The binder covers a surface of the bacterial peptide methionine sulfoxide reductase MsrA that is built from both helices and loops. The helices present a tryptophan, several tyrosines and two lysines, while the loops bring an aspartate together with proline, isoleucine, cysteine and further tyrosine side chains.

Target sequence: MQTSTAYFASGCFWGTEYHFMKHAGVLSTAVGFMGGHKDFPTYPEVKTGTTGHLETVEVVYDPQVTSYEELVKLFFETHDFTQLDGQGPDIGSQYLSAIFYLSPQQQEVAKKYVDILTEKGYEVATSLRPAERFWMAEDYHQQYYEHKGTTPYCHIYRKIF

Starting design, a 63-residue minibinder: QYSAEDLAAIARVKSMLLDIIERSPEARAEYDAVLAAEPGMPPDEARDEYNQIWGKYPHLGRR

The predicted pose of the binder on its target:
């Protein structure tokens, strides 16, 4: 089976992962860190807001069942992409909205949807950045809400597209 | 032990909850339960519990 990979940051990665892991065609997810300067970051270090890392989700998917475009739509439909200082009650640079693209094709799709949202009148805070090394977070953080049996407090689905 | 970052994050969400808990007896009861349990929680769990209250009552806490 051929798989594809995508990276998204939309605040607390517990909530970000919740939606992607339940999306048809997603084969696996992992939460971690990307975009900062600290190698081998730990969750306490990233929580200081000083590493440059964003809480990020790795999404591995079957491109015959879903698509990068569908994942980008889900990304924008599951968080406040206009918030500049974090996500919901979570304030800090580690909670900023970003799409980390792996290819020019991914960049083009992400930009298409930013442009659509801008045309609709949104002030899009999401940054589009080249993907870097993904640092997997500790096992405790993986599939947090599924294991707890609860749902995210601020990653609420809202149909936009 | 809670770090300075943990204390600040928890204080922030508690501040965001003030208007909610004044307007909802249900939210007040949830808040009091989390407050009573907080000394025995890891800090990220405590933050999540307070944020869960915030997420249930978005119209009460906005201005």
């Amino acid at each position: 089976m051929q798989t594809s990979t995508a990276y998204f940051a939309s605040g607390c990665f517990w909530g970000t992962e919740y939606h992607f892991m339940k999306h048809a065609g997603v084969l696996s997810t992992a939460v971690g860190f990307m975009g900062g300067h600290k190698d081998f970051p730990t969750y306490p270090e990233v929580k200081t807001g000083t590493t440059g890392h964003l809480e990020t989700v790795e999404v591995v998917y079957d491109p015959q069942v879903t698509s990068y475009e569908e994942l980008v739509k889900l990304f924008f439909e599951t968080h406040d992409f206009t918030q500049l200082d974090g996500q919901g009650p979570d304030i800090g640079s580690q909670y900023l909205s970003a799409i980390f693209y792996l290819s020019p094709q991914q960049q083009e799709v992400a930009k298409k949807y930013v442009d659509i949202l801008t045309e609709k009148g949104y002030e899009v805070a999401t940054s589009l950045r080249p993907a870097e090394r993904f640092w997997m977070a500790e096992d405790y953080h993986q599939q947090y809400y599924e294991h707890k049996g609860t749902t995210p407090y601020c990653h609420i689905y809202r149909k936009i597209f | 032990q809670y770090s300075a970052e943990d204390l600040a994050a928890i204080a922030r969400v508690k501040s965001m909850l003030l208007d909610i808990i004044e307007r909802s007896p249900e939210a007040r009861a949830e808040y009091d339960a989390v407050l009573a349990a907080e000394p025995g929680m890891p800090p990220d769990e405590a933050r999540d519990e307070y944020n869960q209250i915030w997420g249930k009552y978005p119209h009460l806490g906005r201005r």

All structures and changes in binding described here are computed, and none has been checked by experiment. The starting design meets MsrA through helices 1 and 3 and is the first running best.

## Trial 1: R47N+N51L

R47N+N51L, in helix 3, is predicted to impair binding severely. Binder Arg47 originally forms a salt bridge with target Asp90, binder Asn51 hydrogen-bonds to the same aspartate, and both hydrogen-bond to target Tyr153. The variant cannot be placed reliably, plausibly because this polar network is disrupted.

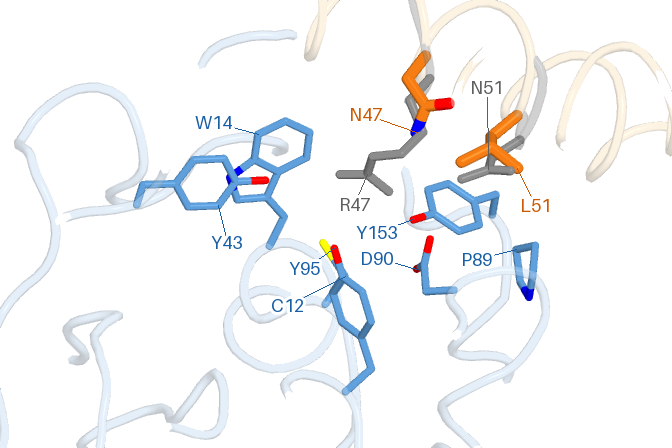
R47N+N51L, with old side chains gray, new ones orange and target residues, including Asp90 and Tyr153, blue. In every panel, a dashed line is a polar contact in that particular model; a bond that most other predictions lack is treated as absent in the text.

## Trial 2: N51D+Q52M

With N51D+Q52M, predicted binding is greatly reduced, and no dependable complex emerges. N51D would bring a negative charge beside target Asp90, while Q52M removes an amide that hydrogen-bonds to the backbone of target Thr151. Either could be responsible.

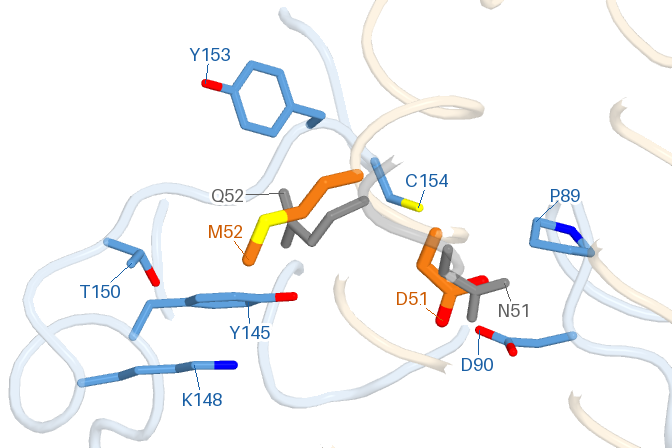
N51D+Q52M near target Asp90, Tyr145 and Tyr153.

## Trial 3: E45G+R47E

E45G+R47E sharply reduces predicted binding. Glycine cannot reproduce the hydrogen bond from binder Glu45 to target Tyr140 and may loosen helix 3, while the charge reversal at 47 probably repels target Asp90. The new binding mode is uncertain.

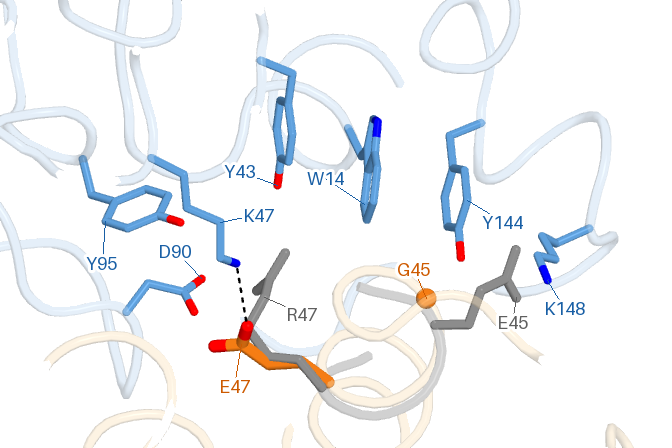
E45G+R47E near target Asp90, Tyr144 and Lys148.

## Trial 4: R12A+R47K

Predicted binding is reduced by R12A+R47K. Shortening binder Arg12 removes its contact with target Ile91. The new lysine keeps the salt bridge to target Asp90 but hydrogen-bonds to Tyr95 instead of Tyr153, and binder Asp48 stops packing against target Tyr145. The loss cannot be assigned to either mutation alone.

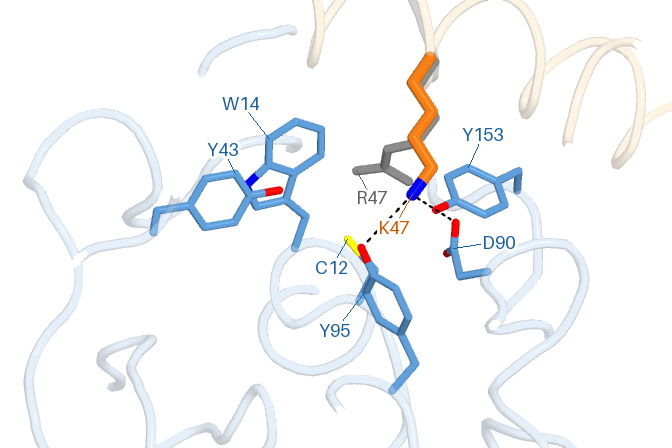
R47K among target Asp90, Tyr95 and Tyr153.

## Trial 5: G61S

G61S leaves predicted binding essentially unchanged and is not kept. Neither glycine nor serine at this binder loop position makes lasting contact with MsrA.

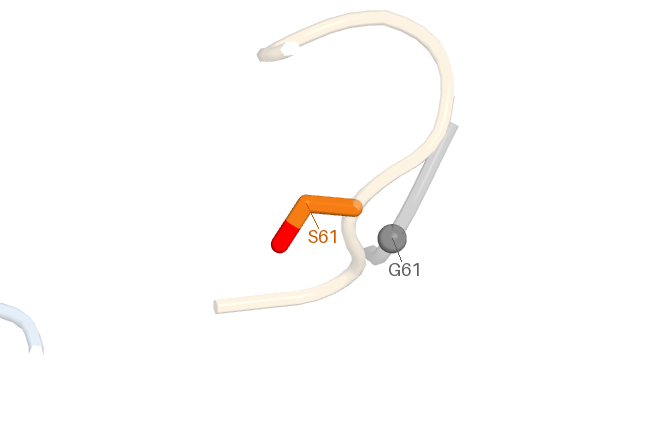
G61S, with no target residue near enough to draw.

## Trial 6: N51Y

N51Y is predicted to impair binding greatly. Binder Asn51 fits against target Pro89 and Tyr153 while bonding to Asp90. A rigid aromatic ring may not suit that space, although the variant yields no trustworthy structure to confirm this.

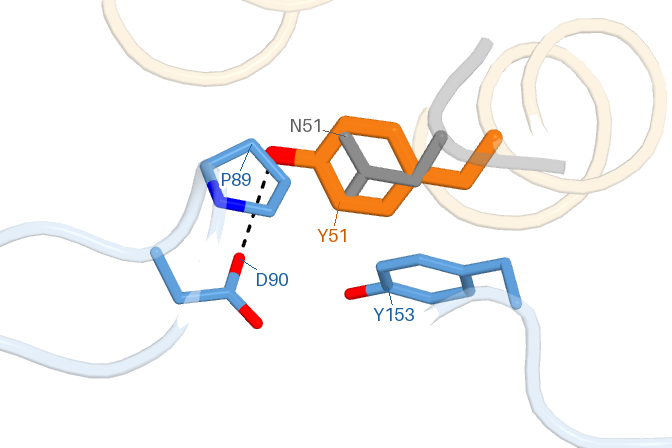
N51Y beside target Pro89, Asp90 and Tyr153.

## Trial 7: N51D

On its own, N51D strongly reduces predicted binding, leaving the binder's placement unresolved. Aspartate is about the size of asparagine, so the likely cause is the exchange of a hydrogen-bond donor for a negative charge next to target Asp90. This mutation would suffice to explain trial 2.

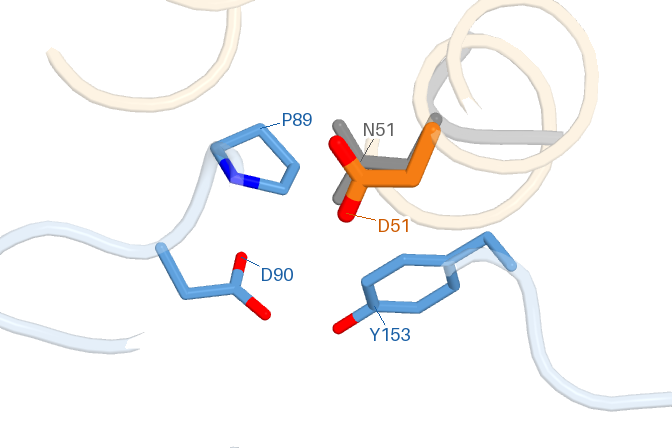
N51D beside target Pro89, Asp90 and Tyr153.

## Trial 8: E45F+N51F

Predicted binding falls steeply with E45F+N51F, and no convincing complex is found. Phenylalanine side chains cannot supply the original hydrogen bonds to target Tyr140, Asp90 and Tyr153. The result echoes N51Y, though E45F may contribute.

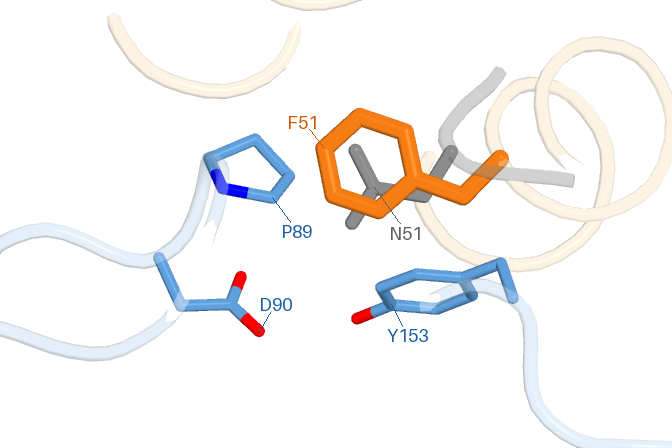
N51F beside target Pro89, Asp90 and Tyr153.

## Trial 9: E5V+M16W

E5V+M16W, in helix 1, is predicted to improve binding, and both mutations enter the running best. Binder Val5 rests against target Lys47 and Thr48, where glutamate reached only Thr48. Binder Trp16 retains methionine's contact with target Pro89 and adds Ile91, while binder Arg47 gains a hydrogen bond to target Tyr43. Broader nonpolar contact probably helps, but each mutation's share is unknown.

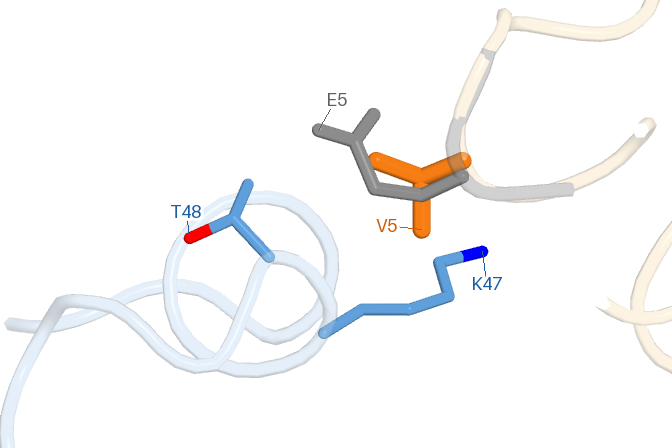
E5V next to target Lys47 and Thr48.

## Trial 10: L18E

With L18E, predicted binding is about unchanged, and the running best keeps its leucine. This helix 1 position has no persistent partner on MsrA before or after the mutation.

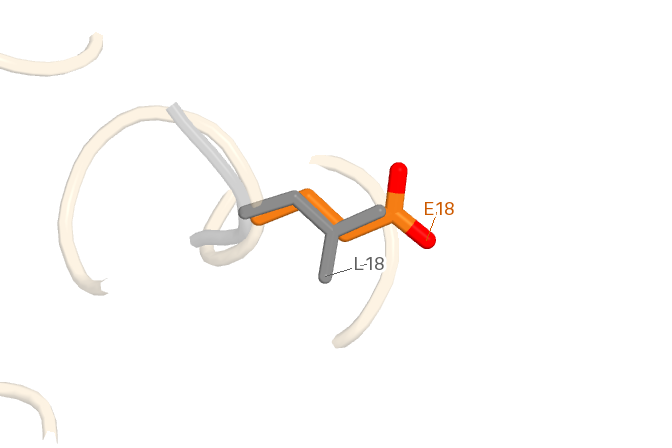
L18E, with no target residue within drawing range.

## Trial 11: V5W+R47K

V5W+R47K is predicted to impair binding. Binder Trp5 touches target Thr48 but loses valine's contact with target Lys47. The binder's new lysine still pairs with target Asp90, yet trades hydrogen bonds to Tyr43 and Tyr153 for one to Tyr95. Together with trial 4, this suggests that arginine's branched head offers more than charge, although R47K is not isolated in either.

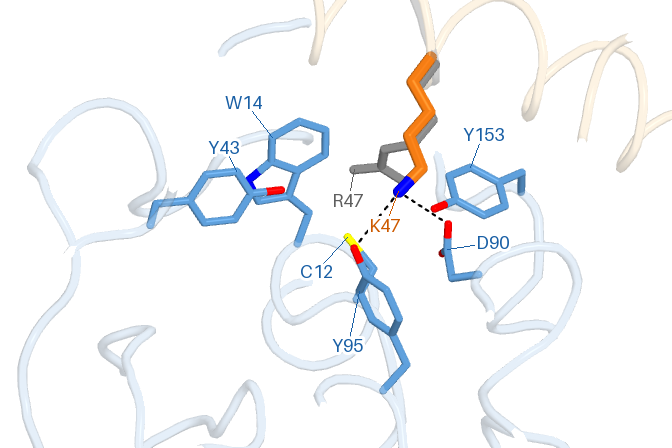
R47K among target Tyr43, Asp90, Tyr95 and Tyr153.

## Trial 12: D6V+E45L

D6V+E45L greatly reduces predicted binding and gives no reliable arrangement. In the running best, binder Asp6 forms a salt bridge with target Lys47, whereas binder Glu45 only grazes target Tyr144. Losing the bridge is a plausible cause, but the two effects are not separated.

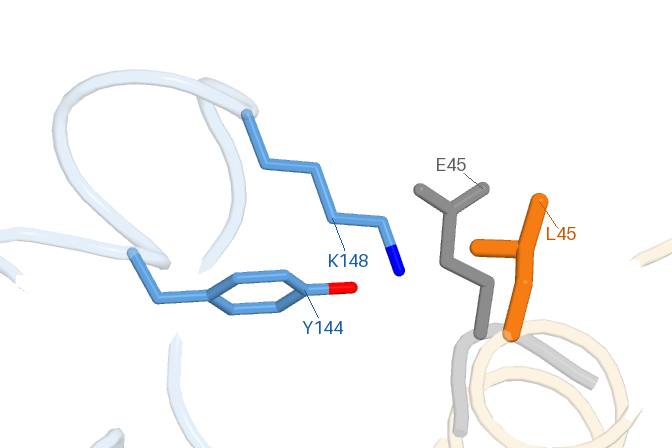
E45L near target Tyr144 and Lys148.

## Trial 13: Q52R

Predicted binding is reduced by Q52R. Arginine preserves the hydrogen bond to the backbone of target Thr151 but lies against Thr150 instead of Tyr153. Glutamine's contact with that aromatic residue therefore appears useful.

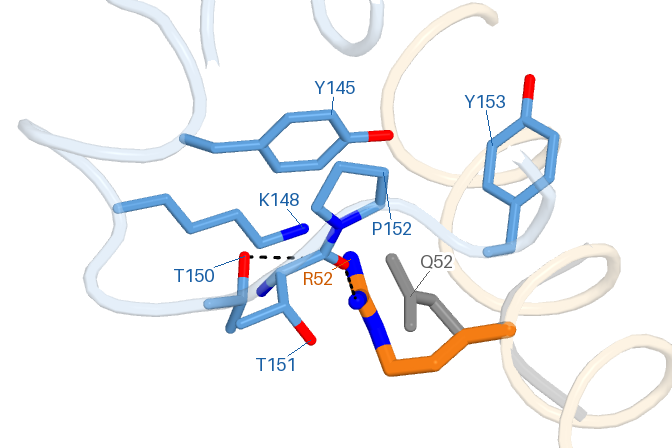
Q52R near target Thr150, Thr151 and Tyr153.

## Trial 14: D6L+D44L

D6L+D44L is predicted to impair binding severely. Both binder aspartates form salt bridges with target Lys47, and Asp44 also sits against target Trp14 and Tyr43. The variant has no well-defined placement, perhaps because leucines leave that lysine without its charge partners.

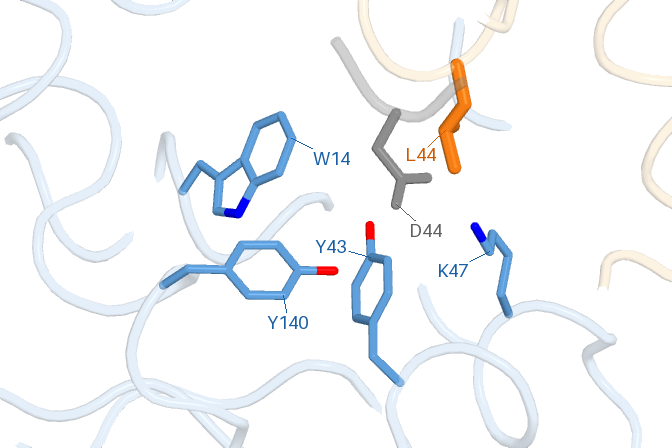
D44L, laid onto the earlier design's pose, near target Trp14, Tyr43 and Lys47.

## Trial 15: N51K

N51K improves predicted binding and is carried forward. Lysine replaces asparagine's hydrogen bond to target Asp90 with a salt bridge, keeps the Pro89 contact and reaches Cys154 in place of Tyr153. A flexible, positive side chain seems to suit this acidic site better than the negative, aromatic or nonpolar ones tried.

Elsewhere, binder Val13, Trp16 and Glu45 gain packing with target Pro89, Gly88 and Tyr140, respectively. Binder Trp16 leaves target Ile91, binder Arg47 loses its bond to target Tyr153, and binder Asp48 loses its bridge to target Lys148.

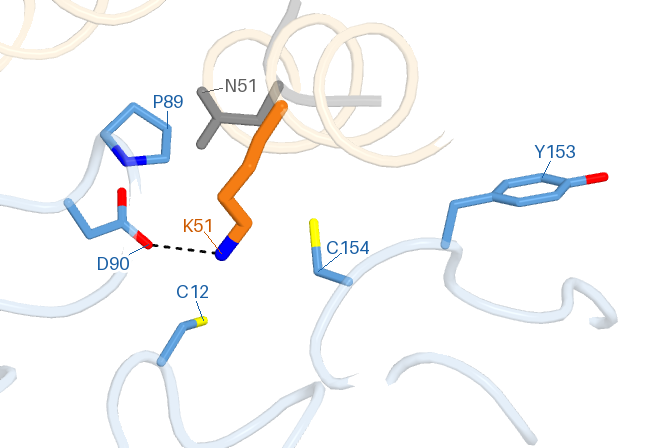
N51K among target Pro89, Asp90, Tyr153 and Cys154.

## Trial 16: P58K+G61S

Predicted binding is improved by P58K+G61S, and both join the running best. Neither position holds a stable contact with MsrA before or after, so contacts do not explain the gain. G61S alone was neutral on the starting design, hinting that replacing proline in helix 3 matters, but P58K is untested by itself.

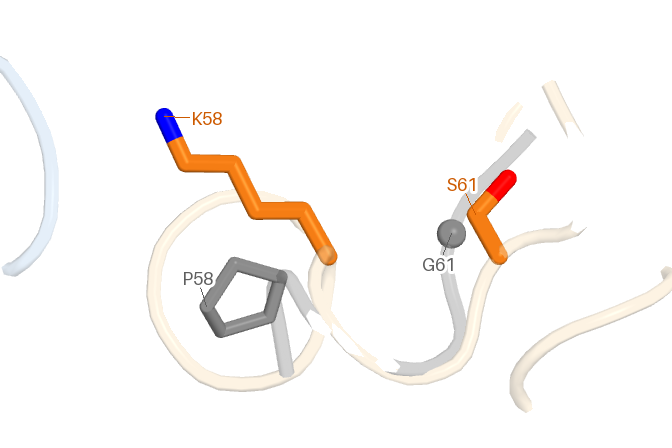
P58K+G61S, with no target residue close enough to show.

## Trial 17: D44A+K56L

D44A+K56L sharply reduces predicted binding, with no credible complex. Alanine cannot maintain the salt bridge from binder Asp44 to target Lys47 and offers less surface to Trp14 and Tyr43. Replacing binder Lys56, which leans on target Tyr153, may add to the loss.

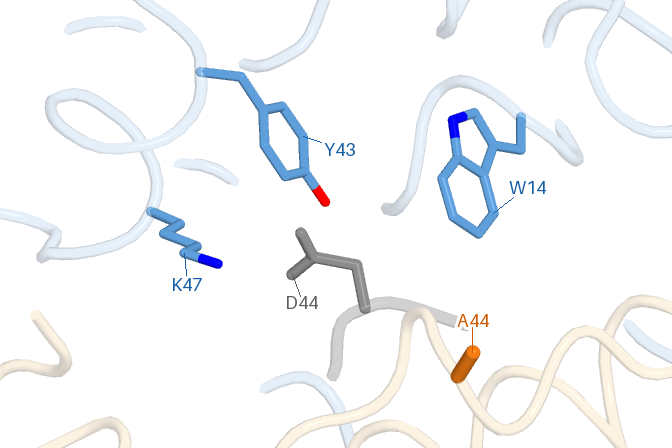
D44A, laid onto the earlier design's pose, near target Trp14, Tyr43 and Lys47.

## Trial 18: G55V+K56Y

G55V+K56Y is predicted to impair binding greatly. Binder Gly55 just brushes target Tyr153, Cys154 and Ile156, and binder Lys56 contacts the same tyrosine. Bulkier residues may crowd this target loop, though the variant's position is too uncertain to tell.

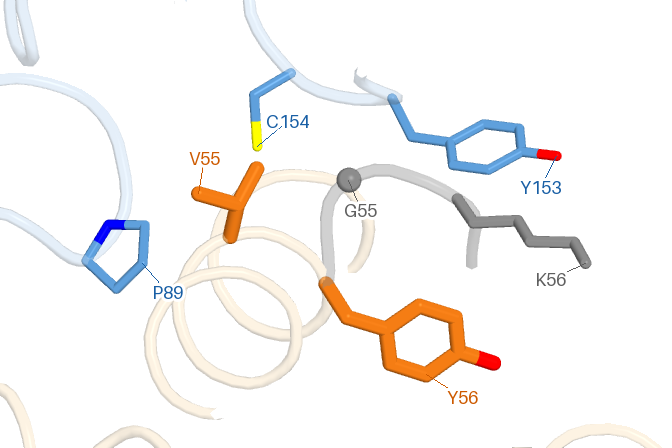
G55V+K56Y, laid onto the earlier design's pose, near target Pro89, Tyr153 and Cys154.

## The final design and the preferences of MsrA

The overall best design, from trial 16, carries E5V+M16W+N51K+P58K+G61S. Its predicted binding is greatly improved over the start, and its interface is modelled with confidence.

Final sequence: QYSAVDLAAIARVKSWLLDIIERSPEARAEYDAVLAAEPGMPPDEARDEYKQIWGKYKHLSRR

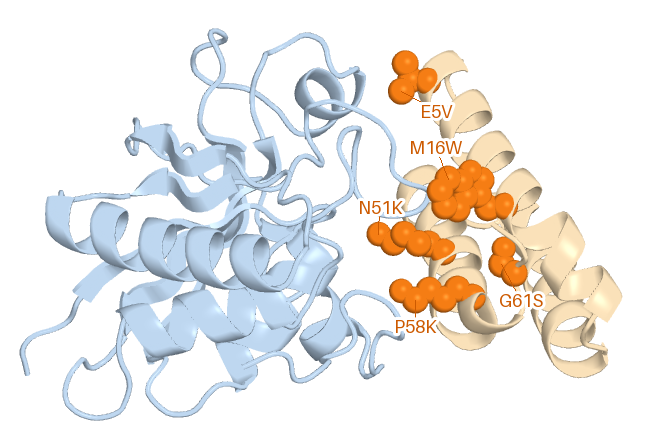
The final complex, with the target pale blue, the binder pale orange and side chains that differ from the start as orange spheres.

The predictions favor a binder that complements two charged sites. Binder Arg47 and Lys51 supply positive charge to target Asp90, while binder Asp6 and Asp44 supply negative charge to target Lys47. Around these pairs, the favored design places binder Val5 against target Lys47 and Thr48, binder Trp16 and Trp54 over target Gly88 and Pro89, and binder Gln52 within hydrogen-bonding reach of target Tyr145 and the Tyr153 backbone. Binder Asp48 and Glu49 engage target Tyr145 and Lys148, respectively, although they, like Trp54, are never varied.

The predictions most directly disfavor aspartate or tyrosine at binder position 51 and arginine at 52. Paired mutations also argue against replacing binder Arg47, removing the acids at 6 and 44, or adding bulk at 55 and 56.